# Side-chain swaps in a nanobody against a bacterial integron cassette protein

The starting design is a nanobody (VHH) that cannot be placed with confidence on its target, an integron cassette protein from bacteria. All structures and outcomes described here are computed, and none is a laboratory measurement.

Target sequence: MKSKKNGKNTLKVEVQNISRHGFWLFVKDKEYFLTFKQFPWFKEAKVSEIQNVQLNHEHHINWPSLDIDLELEALEKPEKYPMFYK

Starting design: QVQLVESGGGLVQAGGSLRLSCAASGYTSSIDIMGWYRQAPGKERELVAGINTGTGDTYYADSVKGRFTISRDNAKNTVYLQMNSLKPEDTAVYYCAAKLGERRLRLYWGQGTQVTVSS

In silico complex, binder last:
């Protein structure tokens, strides 16, 4: 996890506060709550699998152990993705 | 890696029709959703129409309902957007988009095709 705001720093992403309803995803200086209702593939996942997350090219959030890949913009502006995120 | 190739754009007079095509190739898993976005100059890209390839369910933006129809061929590799009763406000670059698999919420995009509707 890197907290510096230098131009060469790898972008930071981290999962926190996993509960039975979902978890918080911190991306750079913003936070998003991902519910298991909206993202059911996480509900039966191991904590270690959910915590194994990476931010690719500043645009894509990937969980390699779960084969999950999502657009960061879909978390920021979900109204632009109505059919893809129900 | 999936490739999406749009075709069918062009110049048409208001009231006319165009049919856009999007051919998908280079994928190893099923495409879950395909759709069309458009972007007019100075505006944000918006979803125009989409189709769930498994259920056949469709989506249309309110501005195009009753005028545009999205469809998919039997091979499920190509989607079409039939655009009828075109208006000058439909002028935009139209982009094909695809979502692969249930867990893949990342979209893949074509390069876009220009549609220009003259009054």
């Amino acid at each position: 996890m890197k907290s510096k705001k230098n131009g060469k720093n790898t972008l930071k992403v981290e999962v926190q506060n996993i509960s039975r309803h979902g978890f918080w995803l911190f991306v750079k200086d913003k936070e998003y709550f991902l519910t298991f209702k909206q993202f059911p593939w996480f509900k039966e996942a191991k904590v270690s699998e959910i915590q194994n997350v990476q931010l690719n090219h500043e645009h894509h959030i990937n969980w390699p152990s779960l084969d999950i890949d999502l657009e960061l913009e879909a978390l920021e502006k979900p109204e632009k993705y109505p059919m893809f995120y129900k | 890696q999936v490739q999406l190739v749009e075709s069918g754009g062009g110049l048409v007079q208001a009231g006319g029709s165009l049919r856009l095509s999007c051919a998908a190739s280079g994928y190893t898993s099923s495409i879950d959703i395909m759709g069309w976005y458009r972007q007019a100059p100075g505006k944000e890209r918006e979803l125009v129409a989409g189709i769930n390839t498994g259920t056949g369910d469709t989506y249309y933006a309110d501005s195009v309902k009753g005028r545009f129809t999205i469809s998919r061929d039997n091979a499920k590799n190509t989607v079409y957007l039939q655009m009828n009763s075109l208006k000058p406000e439909d002028t935009a670059v139209y982009y094909c988009a695809a979502k692969l698999g249930e867990r893949r919420l990342r979209l893949y995009w074509g390069q876009g095709t220009q549609v220009t509707v003259s009054s």

Residues are numbered sequentially along each chain, without an antibody numbering scheme. Each round makes one swap in the best design so far, called the reference, and is judged against it.

## Positions across the binder's three CDRs

Round 1 makes D57E in CDR2, where the aspartate has no assignable target contacts. With this swap, recognition of the target is predicted to continue essentially unaltered. Glutamate keeps the negative charge and reaches slightly farther, but the pose stays uncertain and the starting design remains the reference.

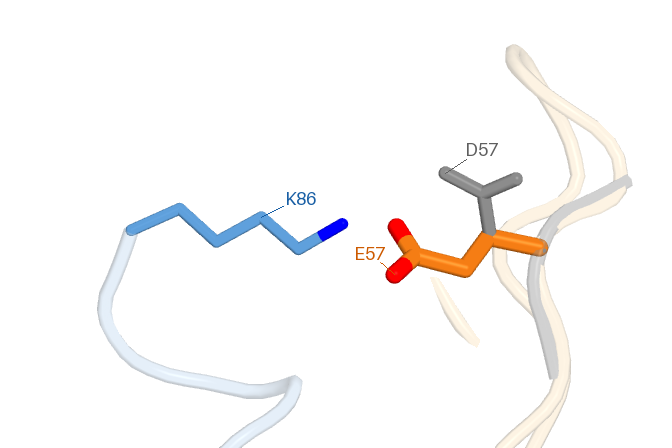
D57E near target K86, with the old binder laid onto the new pose, the old side chain in gray, the new one in orange and the target residue in blue. Throughout, dashed lines are the polar contacts of just the one model drawn; the text follows the consensus of the predictions, so the two can differ.

Round 2 makes I33V in CDR1, at an isoleucine whose partners are likewise unknown. The variant is expected to bind on par with the reference and is not kept. Valine is a smaller branched hydrophobic residue, and this trim does not settle the binder's placement.

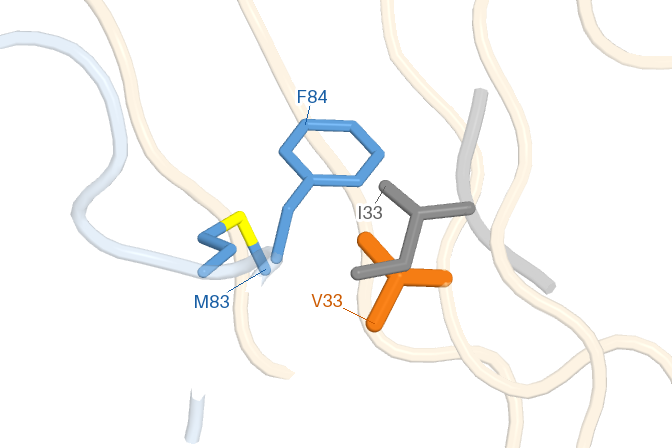
I33V with target M83 and F84.

Round 3 makes R104F in CDR3, exchanging an arginine with no defined contacts for an aromatic residue. Predicted binding moves in neither direction. The pose is still unresolved, so the result says little about what this position prefers, and the arginine stays.

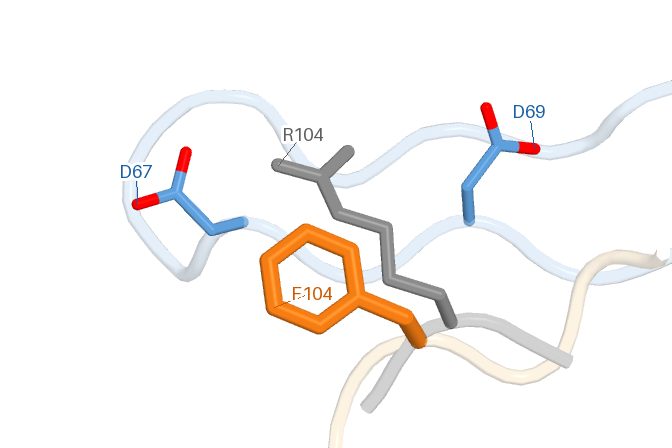
R104F with target D67 and D69.

Round 4 makes L107H in CDR3, where the leucine cannot be located against the target. Should this swap be made, recognition is predicted to deteriorate, so it is set aside. Histidine is more polar than leucine and the loss of hydrophobic surface may matter, but neither design offers a dependable pose to support that idea.

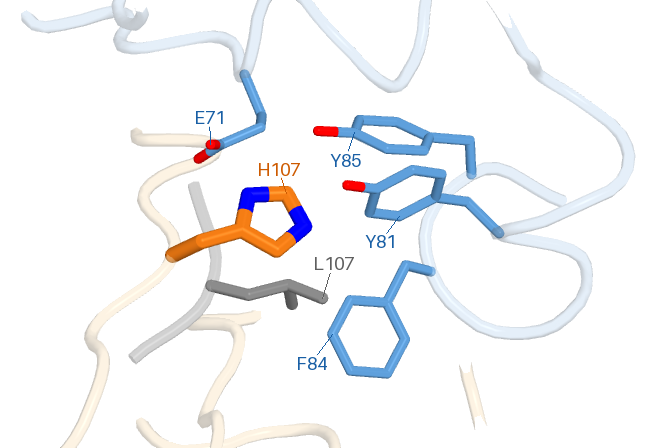
L107H with target E71, Y81, F84 and Y85.

Round 5 makes R103K at another CDR3 arginine without established partners. The modelled binding is about level with that of the reference, which stands. Lysine preserves the positive charge, and the binder's orientation remains in doubt.

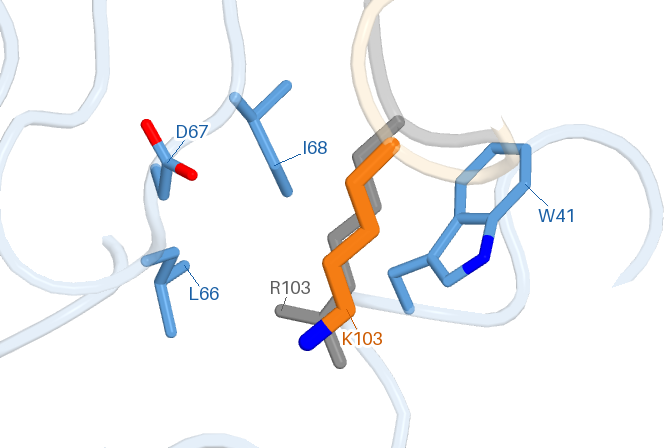
R103K with target W41, L66, D67 and I68.

Round 6 makes L105P, at a CDR3 leucine whose contacts are also undetermined. The predicted direction of binding is downward, and the leucine is retained. Proline restricts the backbone and lacks an amide hydrogen to donate. Either could hinder the loop, although no reliable contacts are available to explain the result.

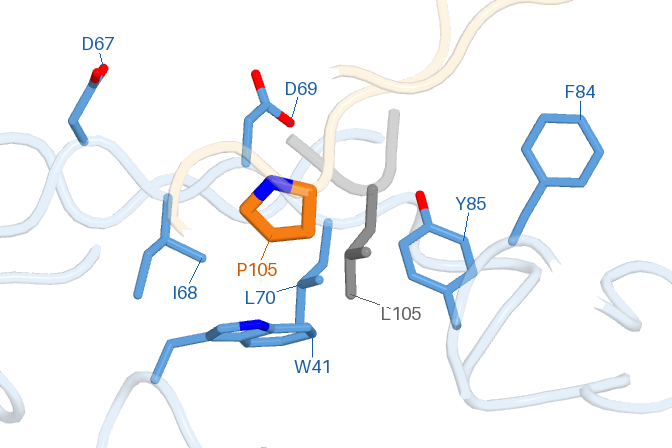
L105P with target W41, D67 to L70, F84 and Y85.

Round 7 makes N52Y in CDR2, replacing an asparagine with no identifiable partner. With this swap, recognition is predicted to improve greatly, and the variant becomes the reference. The complex now has a defined pose, in which binder Y52 hydrogen bonds to the backbone of target M83 and lies against M83 and K86 in the target's C-terminal loop. Tyrosine probably suits this site because it combines a long polar reach with a ring that can cover the nonpolar parts of methionine and lysine.

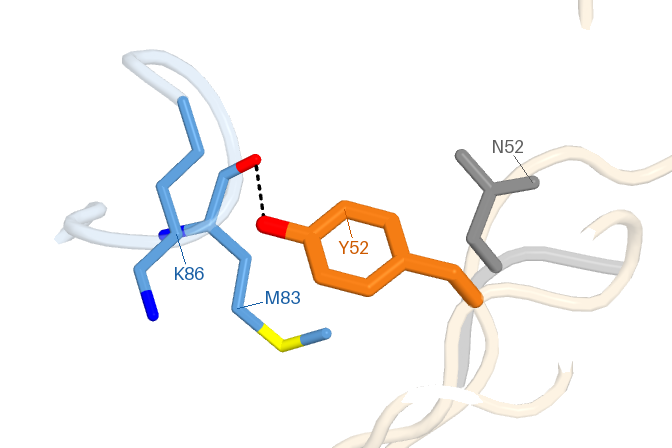
N52Y with target M83 and K86.

Round 8 makes Y59F in CDR2, where the tyrosine rests against target P82 and M83. The variant is expected to bind far more loosely than the reference and is discarded. Only a hydroxyl group is removed, yet the binder can no longer be placed reliably. Y59 shows no hydrogen bond to the target, so its contacts do not explain the size of the loss.

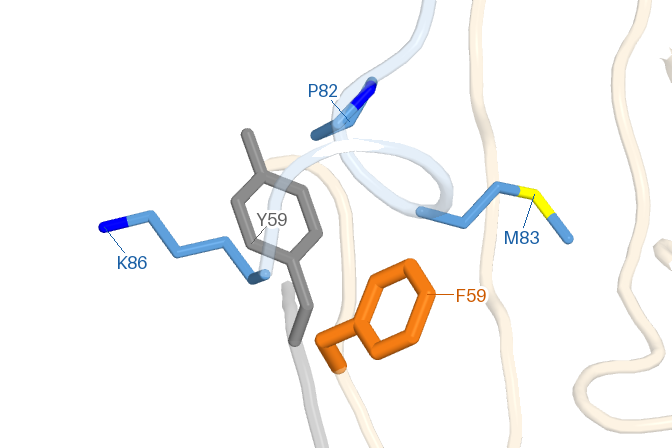
Y59F with target P82, M83 and K86.

Round 9 makes I33T in CDR1, where the isoleucine contacts target M83. Predicted binding turns sharply downward, and I33 stays. T33 still meets M83, and binder L107 now does too, but Y52 loses both its hydrogen bond and its packing with that residue. A polar side chain at 33 may shift how the methionine sits, at the expense of its contact with CDR2.

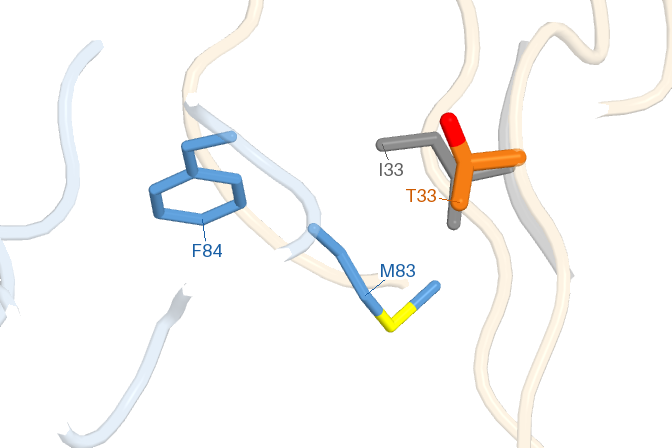
I33T with target M83 and F84.

Round 10 makes E102Y in CDR3, where the glutamate only grazes W41, a helical residue of the target. Should tyrosine take its place, recognition is predicted to deteriorate, so the reference is unchanged. Y102 finds no lasting contact with the target. An aromatic ring near a tryptophan does not guarantee stacking, and this one appears to give up even the marginal contact of the glutamate.

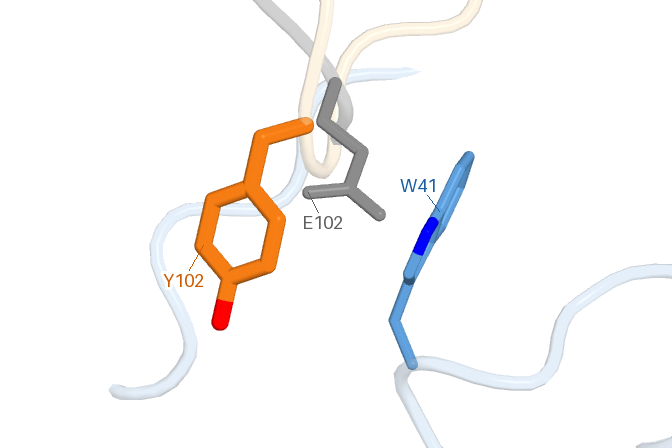
E102Y with target W41.

## The target's acidic strand and the loop around M83

Round 11 makes R106F in CDR3, where the arginine lies against target H60 and forms a salt bridge with target D69. The variant is expected to bind more tightly, and N52Y+R106F becomes the reference. F106 spreads over the strand residues H60, D69 and E71. Meanwhile binder R104 gains a salt bridge with D69, along with packing on target D67 and a hydrogen bond to its backbone. A plausible reading is that a neutral residue at 106 covers the strand surface while freeing D69 for a better-placed positive charge.

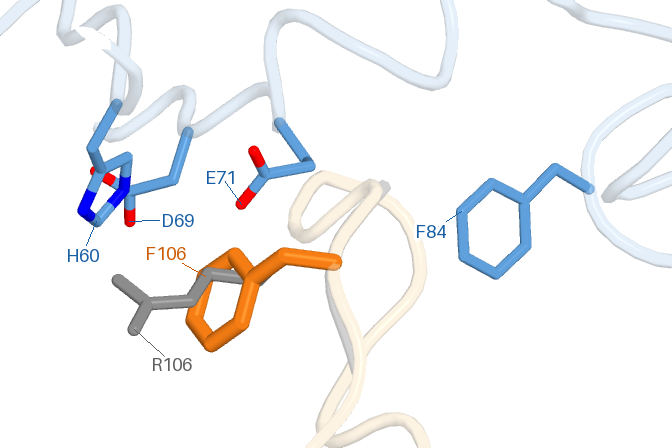
R106F with target H60, D69, E71 and F84.

Round 12 repeats Y59F in the new reference, where the tyrosine still sits on target P82 and M83. The predicted direction is steeply downward, and the swap is rejected. F59 scarcely reaches M83, binder L47 and Y52 both lose their packing on it, and the Y52 hydrogen bond disappears. Together with round 8, this suggests that the hydroxyl helps organize the whole site around M83, though the contacts do not show how.

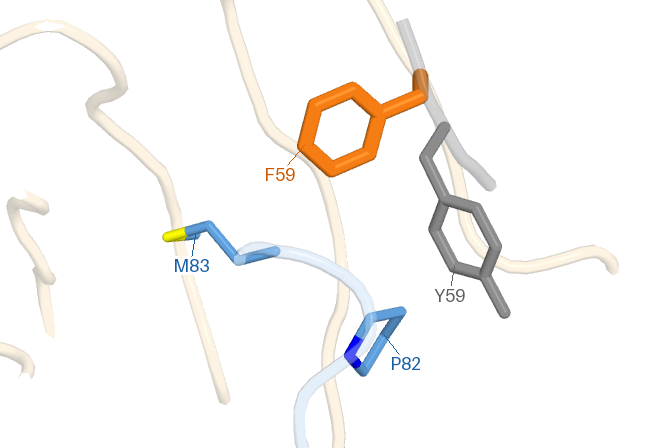
Y59F with target P82 and M83.

Round 13 makes Y52T, replacing the CDR2 tyrosine that hydrogen bonds to the target M83 backbone and contacts M83 and K86. With threonine here, recognition is predicted to deteriorate, so Y52 is kept. T52 only brushes M83, and binder F106 loses its contact with target H60. Like the original asparagine, threonine can form hydrogen bonds but is probably too small to supply the reach and surface of tyrosine.

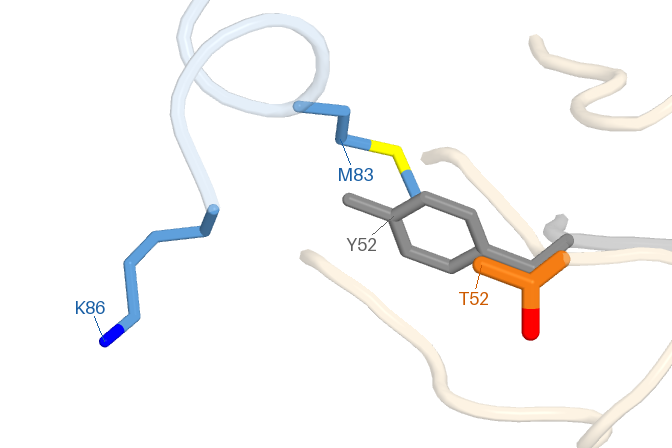
Y52T with target M83 and K86.

Round 14 makes F106I, at the ring that covers target H60, D69 and E71. The computed binding is on par with that of the reference, which keeps F106. I106 holds the same partners and adds target L70, while binder R104 loses its packing on D67. Aromaticity therefore seems dispensable, provided a hydrophobic side chain covers the same patch.

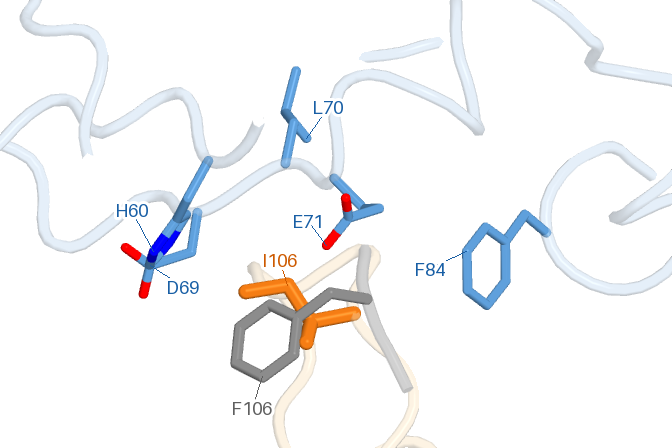
F106I with target H60, D69, L70, E71 and F84.

Round 15 makes F106K, again replacing the phenylalanine over target H60, D69 and E71. Predicted binding moves downward, and the swap is dropped. K106 contacts D69 and E71 and forms a salt bridge with D69, but no longer touches H60. The backbone of binder L107 gains a hydrogen bond to E71, whereas R104 loses its D69 salt bridge and its packing on D67 and D69. As with the original arginine, a positive charge at 106 appears to compete with position 104 for the same aspartate.

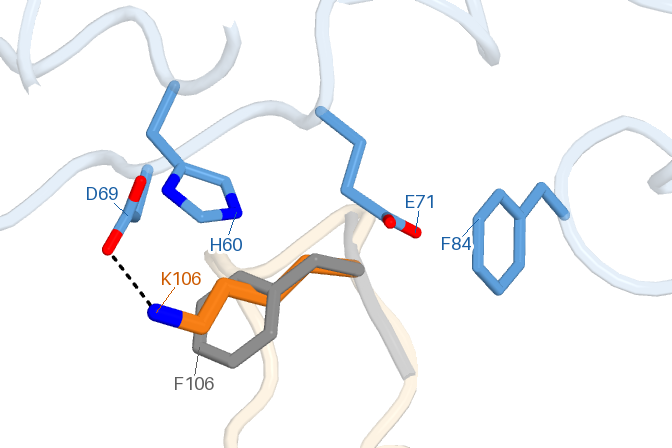
F106K with target H60, D69, E71 and F84.

Round 16 makes I33N, at the CDR1 isoleucine that leans on target M83. Should this swap be made, recognition is predicted to deteriorate severely, so the reference stands. N33 contacts M83 and hydrogen bonds to its backbone, and binder Y37, A97 and L107 also come to touch M83. However, L47 and Y52 lose their hold on it, including the Y52 hydrogen bond. Much as with threonine, the methionine seems to settle in a different place, where the added contacts do not repay the loss of the original ones.

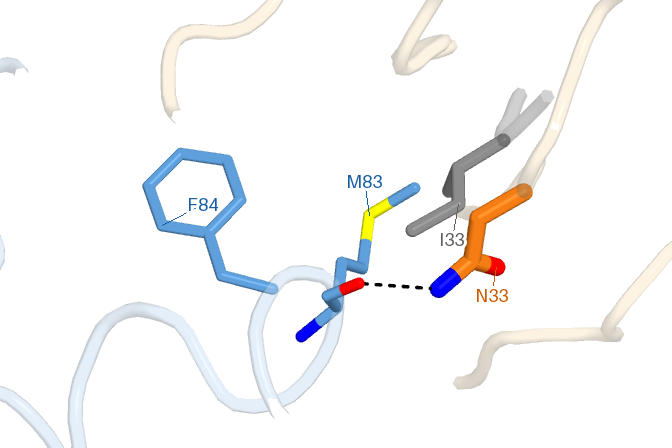
I33N with target M83 and F84.

## CDR3 between the target's strands and W41

Round 17 makes R104K in CDR3. The arginine packs against target D67 and D69, forms salt bridges with both, and hydrogen bonds to the D67 backbone. The variant is expected to bind more tightly than the reference and replaces it. K104 keeps the salt bridges, the hydrogen bond and the packing on D69, giving up only the packing on D67. Its compact charged group may fit more easily between the aspartates, but no new contact accounts for the gain.

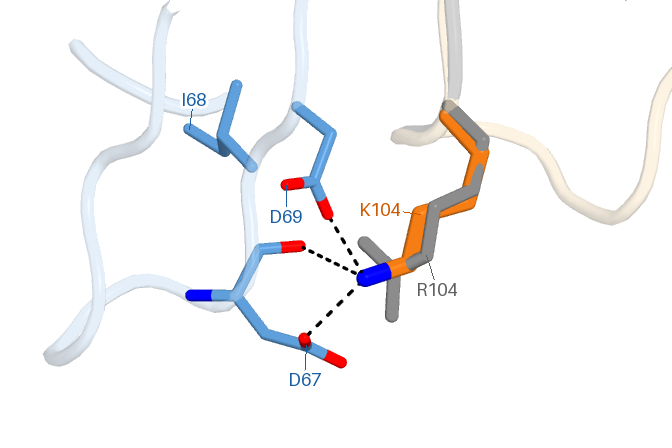
R104K with target D67, I68 and D69.

Round 18 makes E102W, at a glutamate that in the current reference both hydrogen bonds to target W41 and packs against it. The predicted direction is strongly downward, and E102 is retained. W102 still touches W41, but the hydrogen bond is gone. Taken with E102Y, this suggests that the site prefers a flexible hydrogen-bond acceptor to a bulky ring.

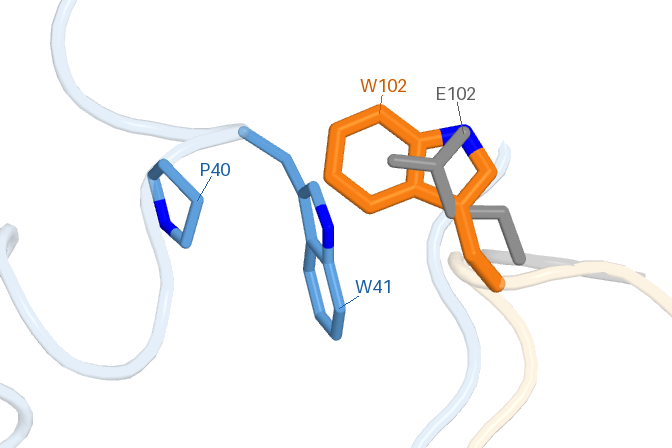
E102W with target P40 and W41.

Round 19 makes F106W, enlarging the ring that lies across target H60, D69 and E71. With this swap, recognition is predicted to deteriorate, and F106 stays. W106 keeps H60 and E71 and reaches target H59, but loses D69. The larger ring probably has to sit off the patch that phenylalanine and isoleucine both cover.

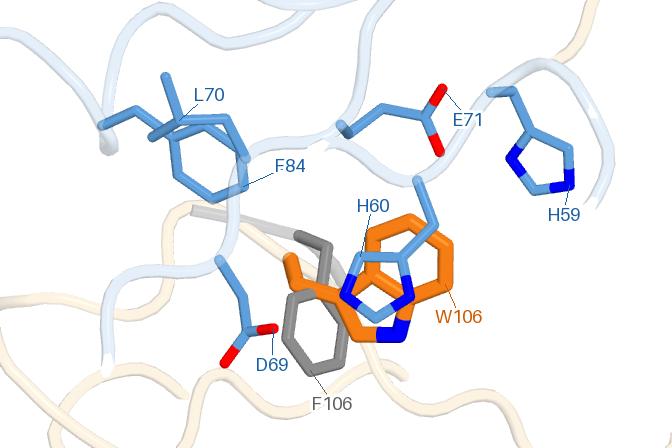
F106W with target H59, H60, D69, L70, E71 and F84.

## The interface as a whole

The best design overall is N52Y+R104K+R106F. It is predicted to bind far better than the starting design, and its interface is modelled with confidence.

Final design: QVQLVESGGGLVQAGGSLRLSCAASGYTSSIDIMGWYRQAPGKERELVAGIYTGTGDTYYADSVKGRFTISRDNAKNTVYLQMNSLKPEDTAVYYCAAKLGERKLFLYWGQGTQVTVSS

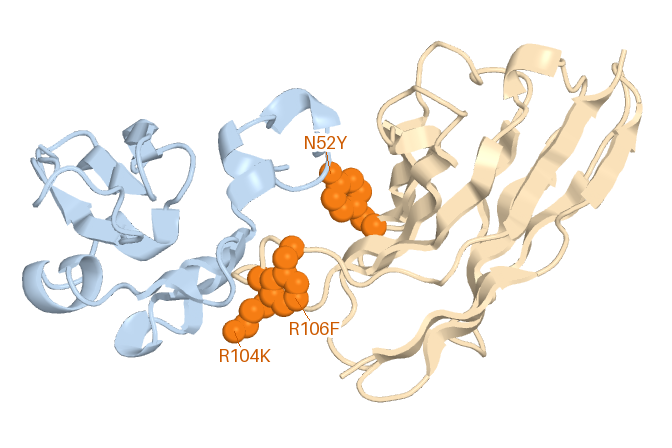
The whole final complex, with the target in pale blue, the binder in pale orange and the side chains that differ from the start as orange spheres.

The predictions favor a binder that grips both the target's C-terminal loop and its acidic strand. At the loop, binder I33, L47, Y52 and Y59 gather around target M83. Position 33 is best kept hydrophobic, although valine is compared only before a pose is defined. Tyrosine is favored at 52, where it packs and hydrogen bonds, and at 59, where even phenylalanine is a poor substitute. Nearby, binder K99 contacts target F84, and L107 contacts Y81 and F84. In the framework, Y37 hydrogen bonds to the backbone of target K80 and E44 forms salt bridges with target K77 and K80, though no round tests them.

At the strand, CDR3 pairs backbone to backbone with the target, binder R103 with D69 and L105 with D69 and E71. R103 also rests on target W41, D67 and I68, while L105 sits among the hydrophobic target residues F39, W41, L70, F84 and Y85. The predictions favor glutamate at 102 to hydrogen bond with W41, lysine at 104 to pair with D67 and D69, and leucines at 105 and 107. At 106 they favor a medium-sized hydrophobic residue, either phenylalanine or isoleucine.

The predictions disfavor polar residues at 33, short polar residues at 52, loss of the hydroxyl at 59, large aromatics at 102, and a positive charge or tryptophan at 106. Proline at 105 and histidine at 107 are also disfavored, on evidence from designs with uncertain poses. Above all, they favor keeping the existing network intact: a new hydrogen bond or salt bridge does not pay here when it displaces binder Y52 from target M83 or binder residue 104 from target D69.